Student: The target is a type II toxin-antitoxin system HicA family toxin from Actinomycetes: MPVLVMAPLTSATMGEQWPSLRGRRMRAILERLCGDPVRREGSHCTFRSPKTGELFTFAYHDNREIRGHMVRRILVVDVGLKTEEARREAR

The starting binder is a nanobody, numbered sequentially along its chain: QVQLQESGGGLVQAGGSLRVSCAASGRNASLVLMAWFRQAPGKEREFLAAMAFVGREHYGDSVRGRFTISRDYAKNSVDLQLDGLRPEDTAVYYCAANYRYRNPRREKAYDYWGQGTQVTVSS

The predicted pose of the binder on its target:
Amino acid sequence: MPVLVMAPLTSATMGEQWPSLRGRRMRAILERLCGDPVRREGSHCTFRSPKTGELFTFAYHDNREIRGHMVRRILVVDVGLKTEEARREAR
Amino acid sequence: QVQLQESGGGLVQAGGSLRVSCAASGRNASLVLMAWFRQAPGKEREFLAAMAFVGREHYGDSVRGRFTISRDYAKNSVDLQLDGLRPEDTAVYYCAANYRYRNPRREKAYDYWGQGTQVTVSS
Repeated sequence: MPVLVMAPLTSATMGEQWPSLRGRRMRAILERLCGDPVRREGSHCTFRSPKTGELFTFAYHDNREIRGHMVRRILVVDVGLKTEEARREAR
Repeated sequence: QVQLQESGGGLVQAGGSLRVSCAASGRNASLVLMAWFRQAPGKEREFLAAMAFVGREHYGDSVRGRFTISRDYAKNSVDLQLDGLRPEDTAVYYCAANYRYRNPRREKAYDYWGQGTQVTVSS
């Protein structure tokens, strides 16, 4: 059987406990936790991770949804929150 | 908003140790940055240490290796352990906090300040 490459699902259908977020909501969370972006270029904002000091780039549009899996990855991996802290922020 | 209260200051002999504590009350669950500064008479406020919400610690150069910032979860406080104290460490020690992450070494990063606790180191 070929592996099914499915269109991106909404965050709710991937079995995750993570809501999707609008881009402006995600940007506001990142600005609070990481401070002002180091750089803004179009729809891309670059932040400095408060945990590692490394840069990461977040691309968004204010009204476009960011899937829950991506929300989790940004908050846990890039920002450095523990999973429960990240879930609380994303609510 | 958050209210910050320092405690633990006092008089100590050179070479001694002291622990100062900063209790945060009120709206404290959303704090992302807490720090310690000090100010001796006639000097500018000096950065000592900071702790970010994600647990990253920062230290000022003058106190590296002698001071240790830590969180006391039982007391809901951020503490600064002062070891190897010298007379030039005599100052008012201030706790500071912010709801947004900013450059932790800068005074301007912090909108909320405690009243300070006096540390006096005798020779």

Tutor: All structures and outcomes here are computed predictions, with no experimental confirmation.

Student: The first round is A52L, in the binder's CDR2. Is predicted binding preserved?

Tutor: Preserved and improved. Alanine has no steady contact, whereas leucine reaches P50 in a target loop, plausibly a good nonpolar match for the proline ring. Binder S30 and Y99 also gain backbone hydrogen bonds to the target's R32, while binder R100 loses its salt bridge to target D36, so the benefit may be partly indirect. This variant becomes the template.

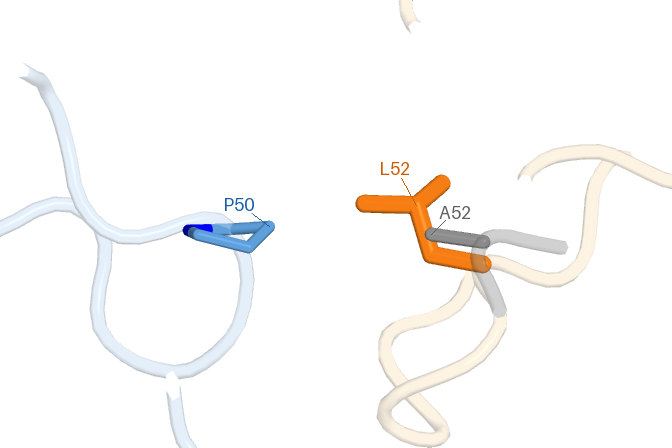
A52L beside target P50, with the old side chain gray, the new one orange and target residues blue. The close-ups each come from a single predicted structure, whose polar contacts are dashed; the text goes by what most predictions agree on, which may be fewer bonds.

Student: How does Y101V, in CDR3, alter recognition of the target?

Tutor: Predicted recognition worsens sharply. Tyrosine lies against target C34 and G35, with a backbone-to-backbone hydrogen bond to R32. Valine keeps these and adds L33, but binder S30 and Y99 lose their bonds to R32, and the returning salt bridge to D36 doesn't compensate. Valine branches at its beta carbon, next to the backbone, which may unsettle the loop. Tyrosine stays.

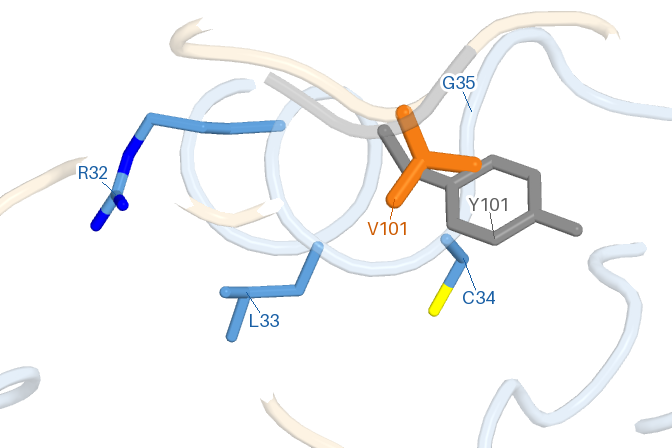
Y101V with target R32, L33, C34 and G35.

Student: F53I, in CDR2: keep or toss, binding-wise?

Tutor: Keep; predicted binding improves. Both side chains rest on the target's L81, but with isoleucine the binder shifts. Its V32 now meets target L33 and its V54 meets V79 and L81, while L52 eases off P50. The smaller side chain probably lets these hydrophobic surfaces fit together better. The template now carries A52L and F53I.

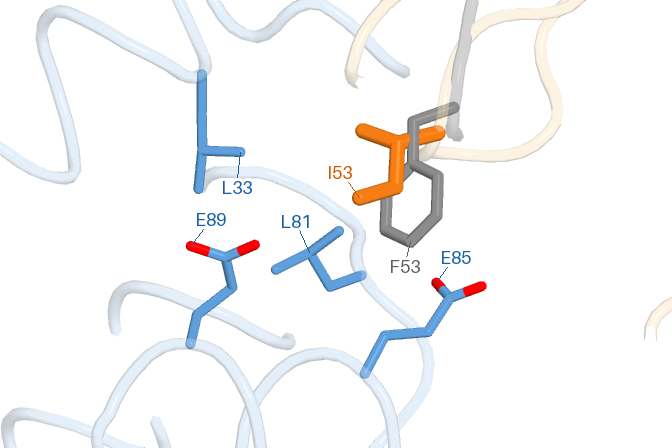
F53I with target L33, L81, E85 and E89.

Student: Would R56W, also in CDR2, disrupt binding?

Tutor: Yes, predicted binding is badly disrupted. Arginine only grazes the target loop from P50 to G53. Tryptophan presses against P50 and K51, but binder V54 loses its backbone hydrogen bond to K51 and its contact with V79, and binder V32 leaves L33. The rigid rings seem to gain contact at their neighbours' expense.

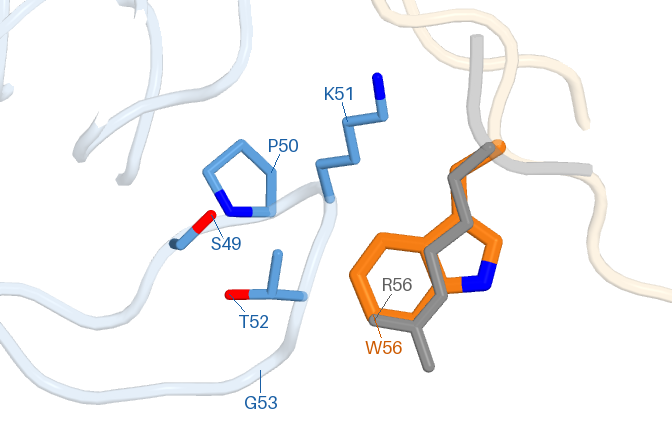
R56W with the target loop from S49 to G53.

Student: Would L52F leave the nanobody binding any differently from the template?

Tutor: Yes, more weakly, by prediction. Leucine still brushes target P50, whereas phenylalanine finds no steady contact. Target L33 also trades binder V32 for Y101. A larger hydrophobic group is no help here, perhaps because the flat ring fits poorly.

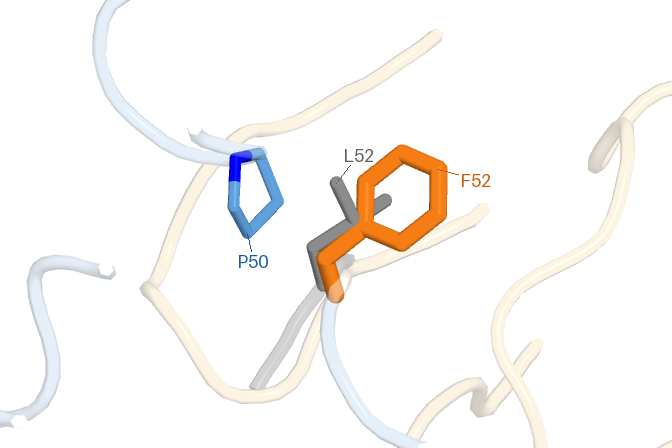
L52F beside target P50.

Student: Would you tell me whether S30R, in CDR1, is predicted to improve on the template?

Tutor: No, it's roughly equal, so serine stays. Serine has a backbone hydrogen bond to target R32 and a hydrogen bond to E89. Arginine keeps the former, forms a salt bridge with E89 and bonds to the backbone of R88. It also brings positive charge close to R32, and binder V32 slips off L33, so gains and costs may cancel.

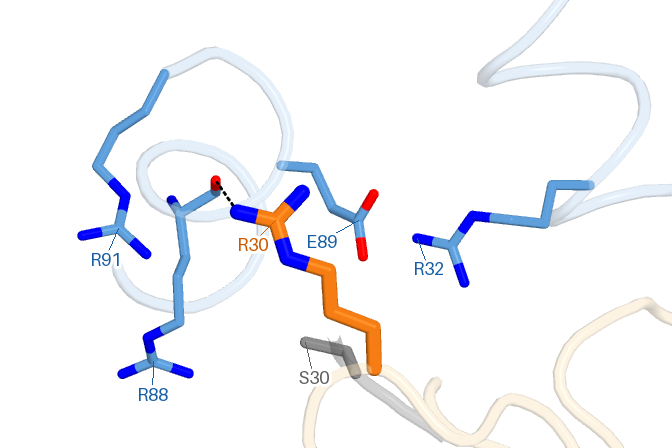
S30R with target R32, R88, E89 and R91.

Student: Is binding preserved in the R56F variant?

Tutor: No, the prediction is that it's greatly reduced. Like arginine, phenylalanine only skims target P50 and K51. Binder L52 settles onto P50, but V54 again loses its hydrogen bond to K51, and V32 its contact with L33. Taken with tryptophan, this suggests that an aromatic ring here disturbs how CDR2 sits.

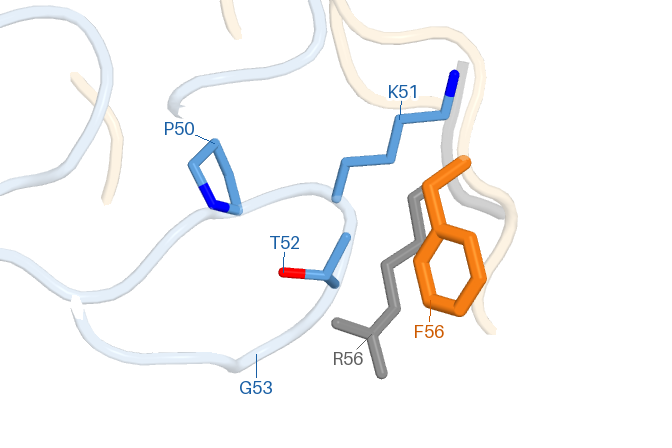
R56F with target P50, K51, T52 and G53.

Student: What does R100K, in CDR3, do to recognition?

Tutor: Predicted recognition is unchanged. Lysine lies against the target's R32 as arginine does, so arginine's particular head group looks dispensable. Binder V32 loses L33 here too, which suggests that this loss alone doesn't explain the earlier setbacks. The template stands.

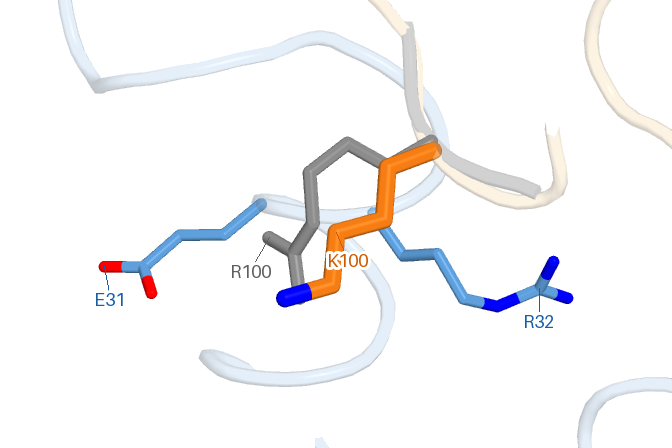
R100K with target E31 and R32.

Student: V32Y, in the binder's CDR1: keep or toss?

Tutor: Toss; predicted binding is far worse. Valine nestles against the target's R32 and L33, while tyrosine has no steady contact and the binder moves. Its Y99 comes to rest on R32, but S30 loses its bond to that residue, I53 leaves L81 and V54 leaves V79. The ring is probably too big for the space valine occupies.

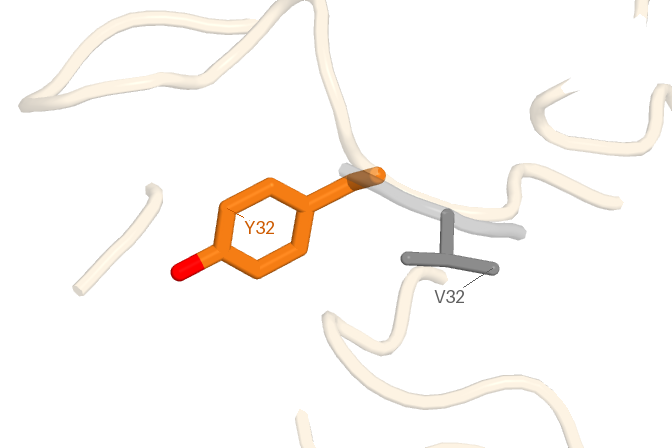
V32Y, with the old binder laid onto the new pose and no target residue close enough to draw.

Student: Would R56V disrupt binding?

Tutor: No, binding looks undisturbed in the prediction. Valine replaces arginine's glancing contacts with packing against target K51. Binder V32 loses L33, but V54 keeps its hydrogen bond. So position 56 seems to need no positive charge, and the aromatics' trouble is more likely rigid bulk. With nothing gained, arginine stays.

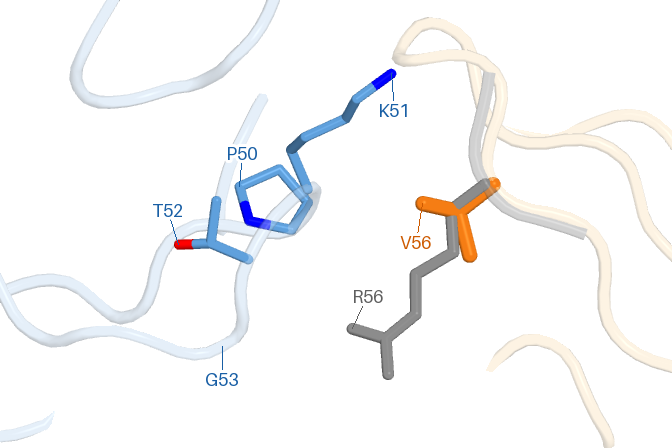
R56V with target P50, K51, T52 and G53.

Student: Would V54E, in CDR2, make the nanobody bind any differently?

Tutor: Yes, it's predicted to bind far more weakly. Valine sits among target P50, K51, V79, G80 and L81. With glutamate, no reliable bound arrangement emerges, so there are no new contacts to read. Despite the nearby lysine, this patch is mostly nonpolar, and burying a charged group there is probably costly.

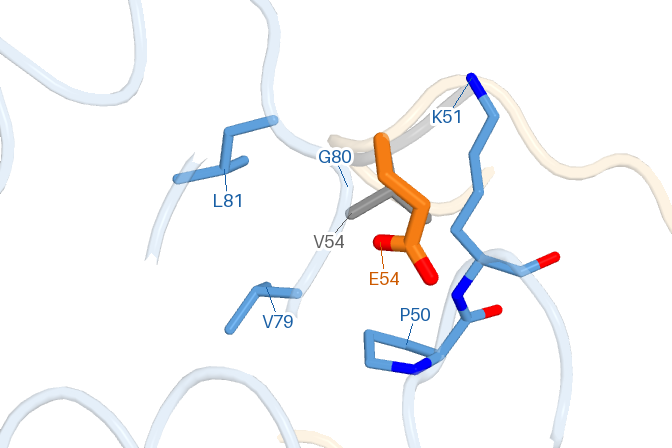
V54E laid onto the template's pose, with target P50, K51, V79, G80 and L81.

Student: Is A29S, in CDR1, predicted to be an improvement on the template?

Tutor: No, they're roughly equal. Alanine has no steady contact, and serine only just reaches the target's R88. An added hydroxyl at the rim of the interface apparently matters little, so it isn't carried forward.

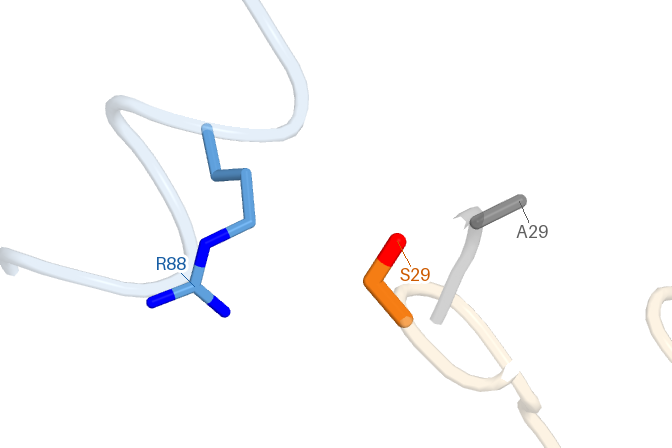
A29S near target R88, with the old binder laid onto the new pose.

Student: Does the Y101L variant preserve binding?

Tutor: Yes, predicted binding is essentially preserved. In this template, tyrosine covers target C34, G35 and P50. Leucine covers L33 and C34 instead and keeps the backbone bond to R32. The aromatic ring therefore seems optional, and leucine, which branches farther out than valine, leaves the neighbouring hydrogen bonds intact. The template is unchanged.

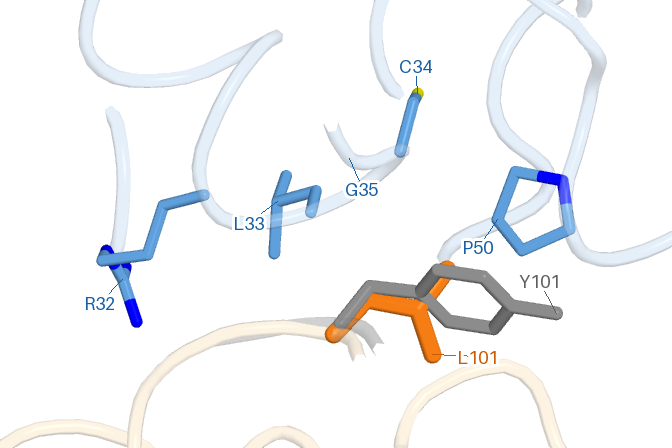
Y101L with target R32, L33, C34, G35 and P50.

Student: How does R100G alter the way the binder recognises the target?

Tutor: Recognition is unchanged in the prediction. Arginine leans on target R32, and glycine, with no side chain, hardly reaches it. That contact apparently contributes little, perhaps because any benefit from packing is offset by having positive charges side by side. Arginine remains.

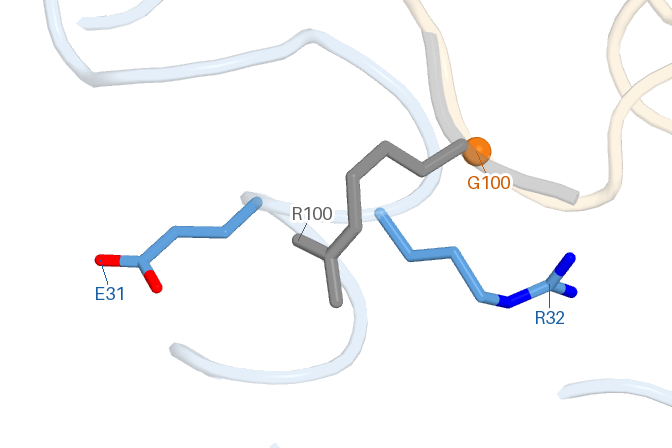
R100G with target E31 and R32.

Student: Keep or toss V54A?

Tutor: Either; predicted binding is unaffected, so the template keeps valine. Alanine holds on to target P50, K51 and G80 but gives up V79, L81 and the hydrogen bond to K51. Binder L52 and I53 close onto P50, which may compensate, although binder R56 ends up near the like-charged target R48. So the K51 bond isn't indispensable, and a smaller nonpolar residue can serve where glutamate cannot.

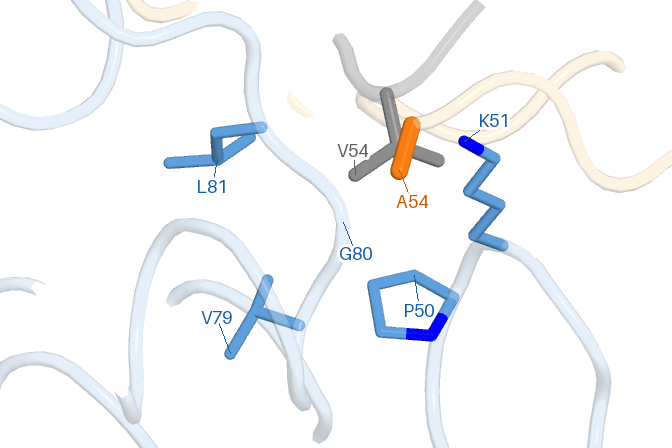
V54A with target P50, K51, V79, G80 and L81.

Student: Would L52I disrupt binding?

Tutor: Yes, severely, according to the prediction. Both isomers make only faint contact with target P50, yet with isoleucine, binder V54 loses its bond to K51 and its contact with V79. V54A tolerates those same losses, so the contacts don't fully explain the drop. Moving the branch next to the backbone may distort CDR2.

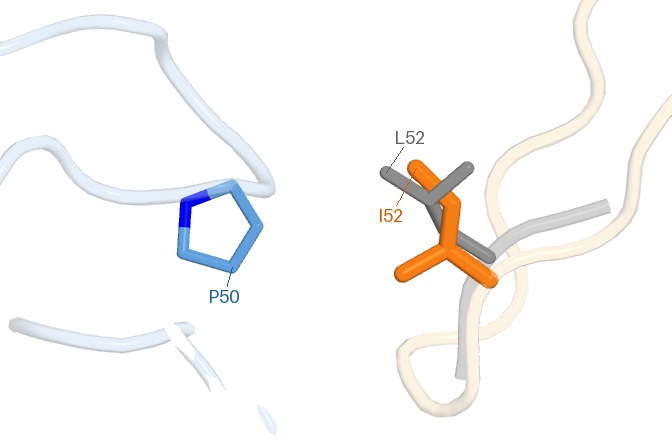
L52I beside target P50.

Student: Would L52S bind any differently from the template?

Tutor: Yes, it's expected to bind more weakly. Serine gives up leucine's light touch on target P50. Binder R56 moves against K51, but V54 loses its backbone bond to K51 and Y99 its bond to R32. Since alanine, phenylalanine and isoleucine also fare worse than leucine, I infer that leucine's size and shape help position the binder's loops.

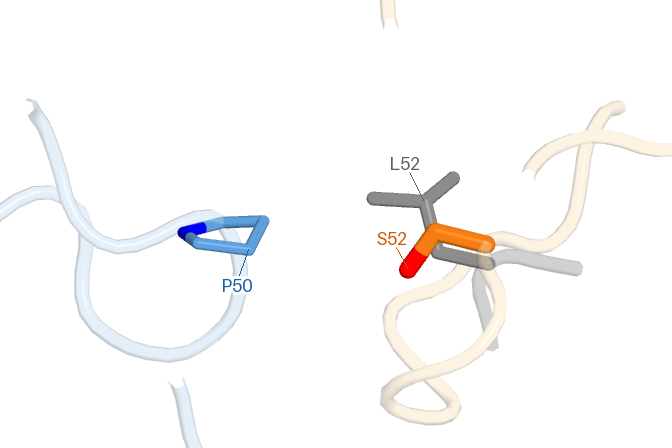
L52S beside target P50.

Student: Would you say Y99D, in CDR3, is predicted to improve on the template?

Tutor: No, it comes out about level and isn't adopted. Tyrosine and aspartate both make a backbone hydrogen bond to the target's R32, which may be why such different side chains are interchangeable. The new negative charge forms no salt bridge with that arginine.

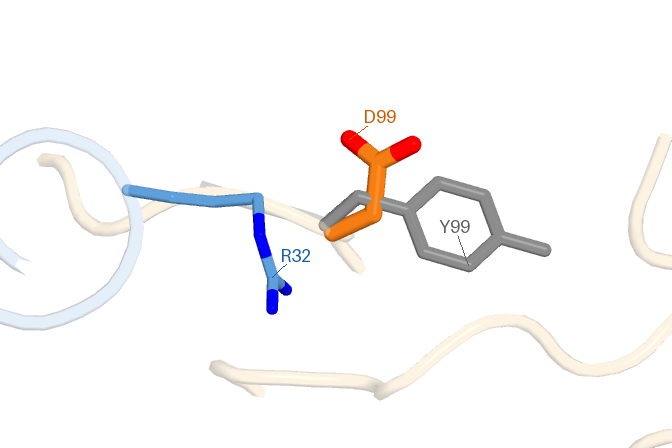
Y99D beside target R32.

Student: Is binding preserved with Y101T?

Tutor: No, predicted binding is reduced. Threonine keeps tyrosine's backbone bond to target R32 and its contact with C34, and adds hydrogen bonds to the backbone of R32 and L33. However, it gives up G35 and P50, binder S30 loses its bond to R32, and binder V32 leaves L33. Threonine and valine are both short and beta-branched, and both cost S30 that bond, so shape seems to matter more than extra hydrogen bonding.

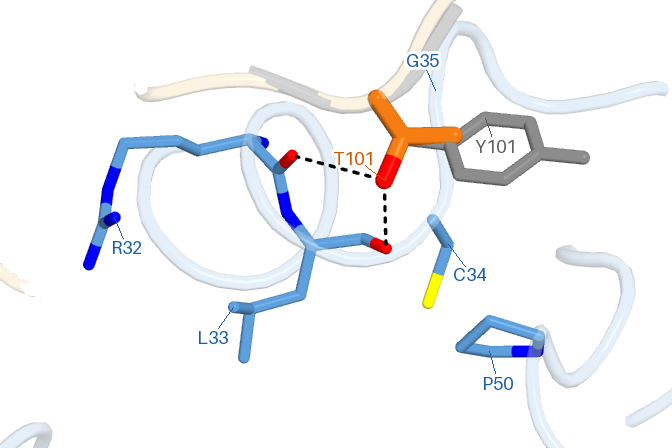
Y101T with target R32, L33, C34, G35 and P50.

Student: Which design comes out best overall?

Tutor: The template with A52L and F53I. It has a confidently modelled interface and is predicted to bind far better than the starting nanobody: QVQLQESGGGLVQAGGSLRVSCAASGRNASLVLMAWFRQAPGKEREFLAAMLIVGREHYGDSVRGRFTISRDYAKNSVDLQLDGLRPEDTAVYYCAANYRYRNPRREKAYDYWGQGTQVTVSS

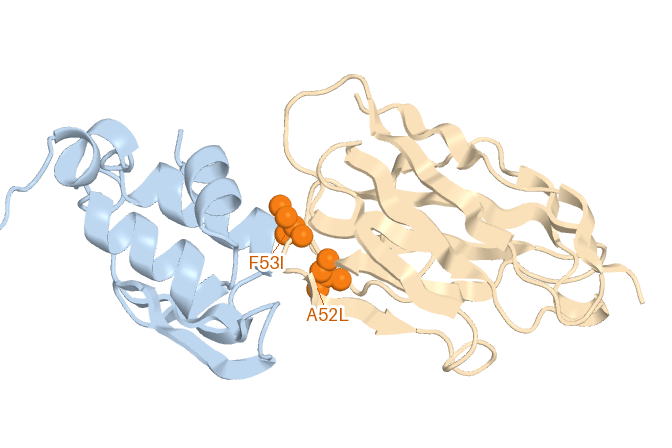
The final complex, with the target pale blue, the binder pale orange and the side chains changed by A52L and F53I as orange spheres.

Student: So what does this target want from a binder?

Tutor: The predictions favor a close fit at two neighbouring sites. Around the target's helical R32 to C34, binder positions 30, 99 and 101 supply backbone hydrogen bonds to R32. Position 101 does best with tyrosine or leucine, and binder position 32 with a compact valine. At the target patch formed by P50, K51 and V79 to L81, they favor isoleucine at binder position 53 and a small nonpolar residue at 54, supported by leucine at 52. Binder positions 29, 30, 99 and 100 tolerate the side chains tried, and 56 accepts arginine or valine.

The predictions disfavor aromatic rings at binder positions 32, 52 and 56, beta-branched residues at 52 and 101, very small residues at 52, and glutamate at 54. An added contact at the mutated position is worth little if the neighbouring residues lose their fit.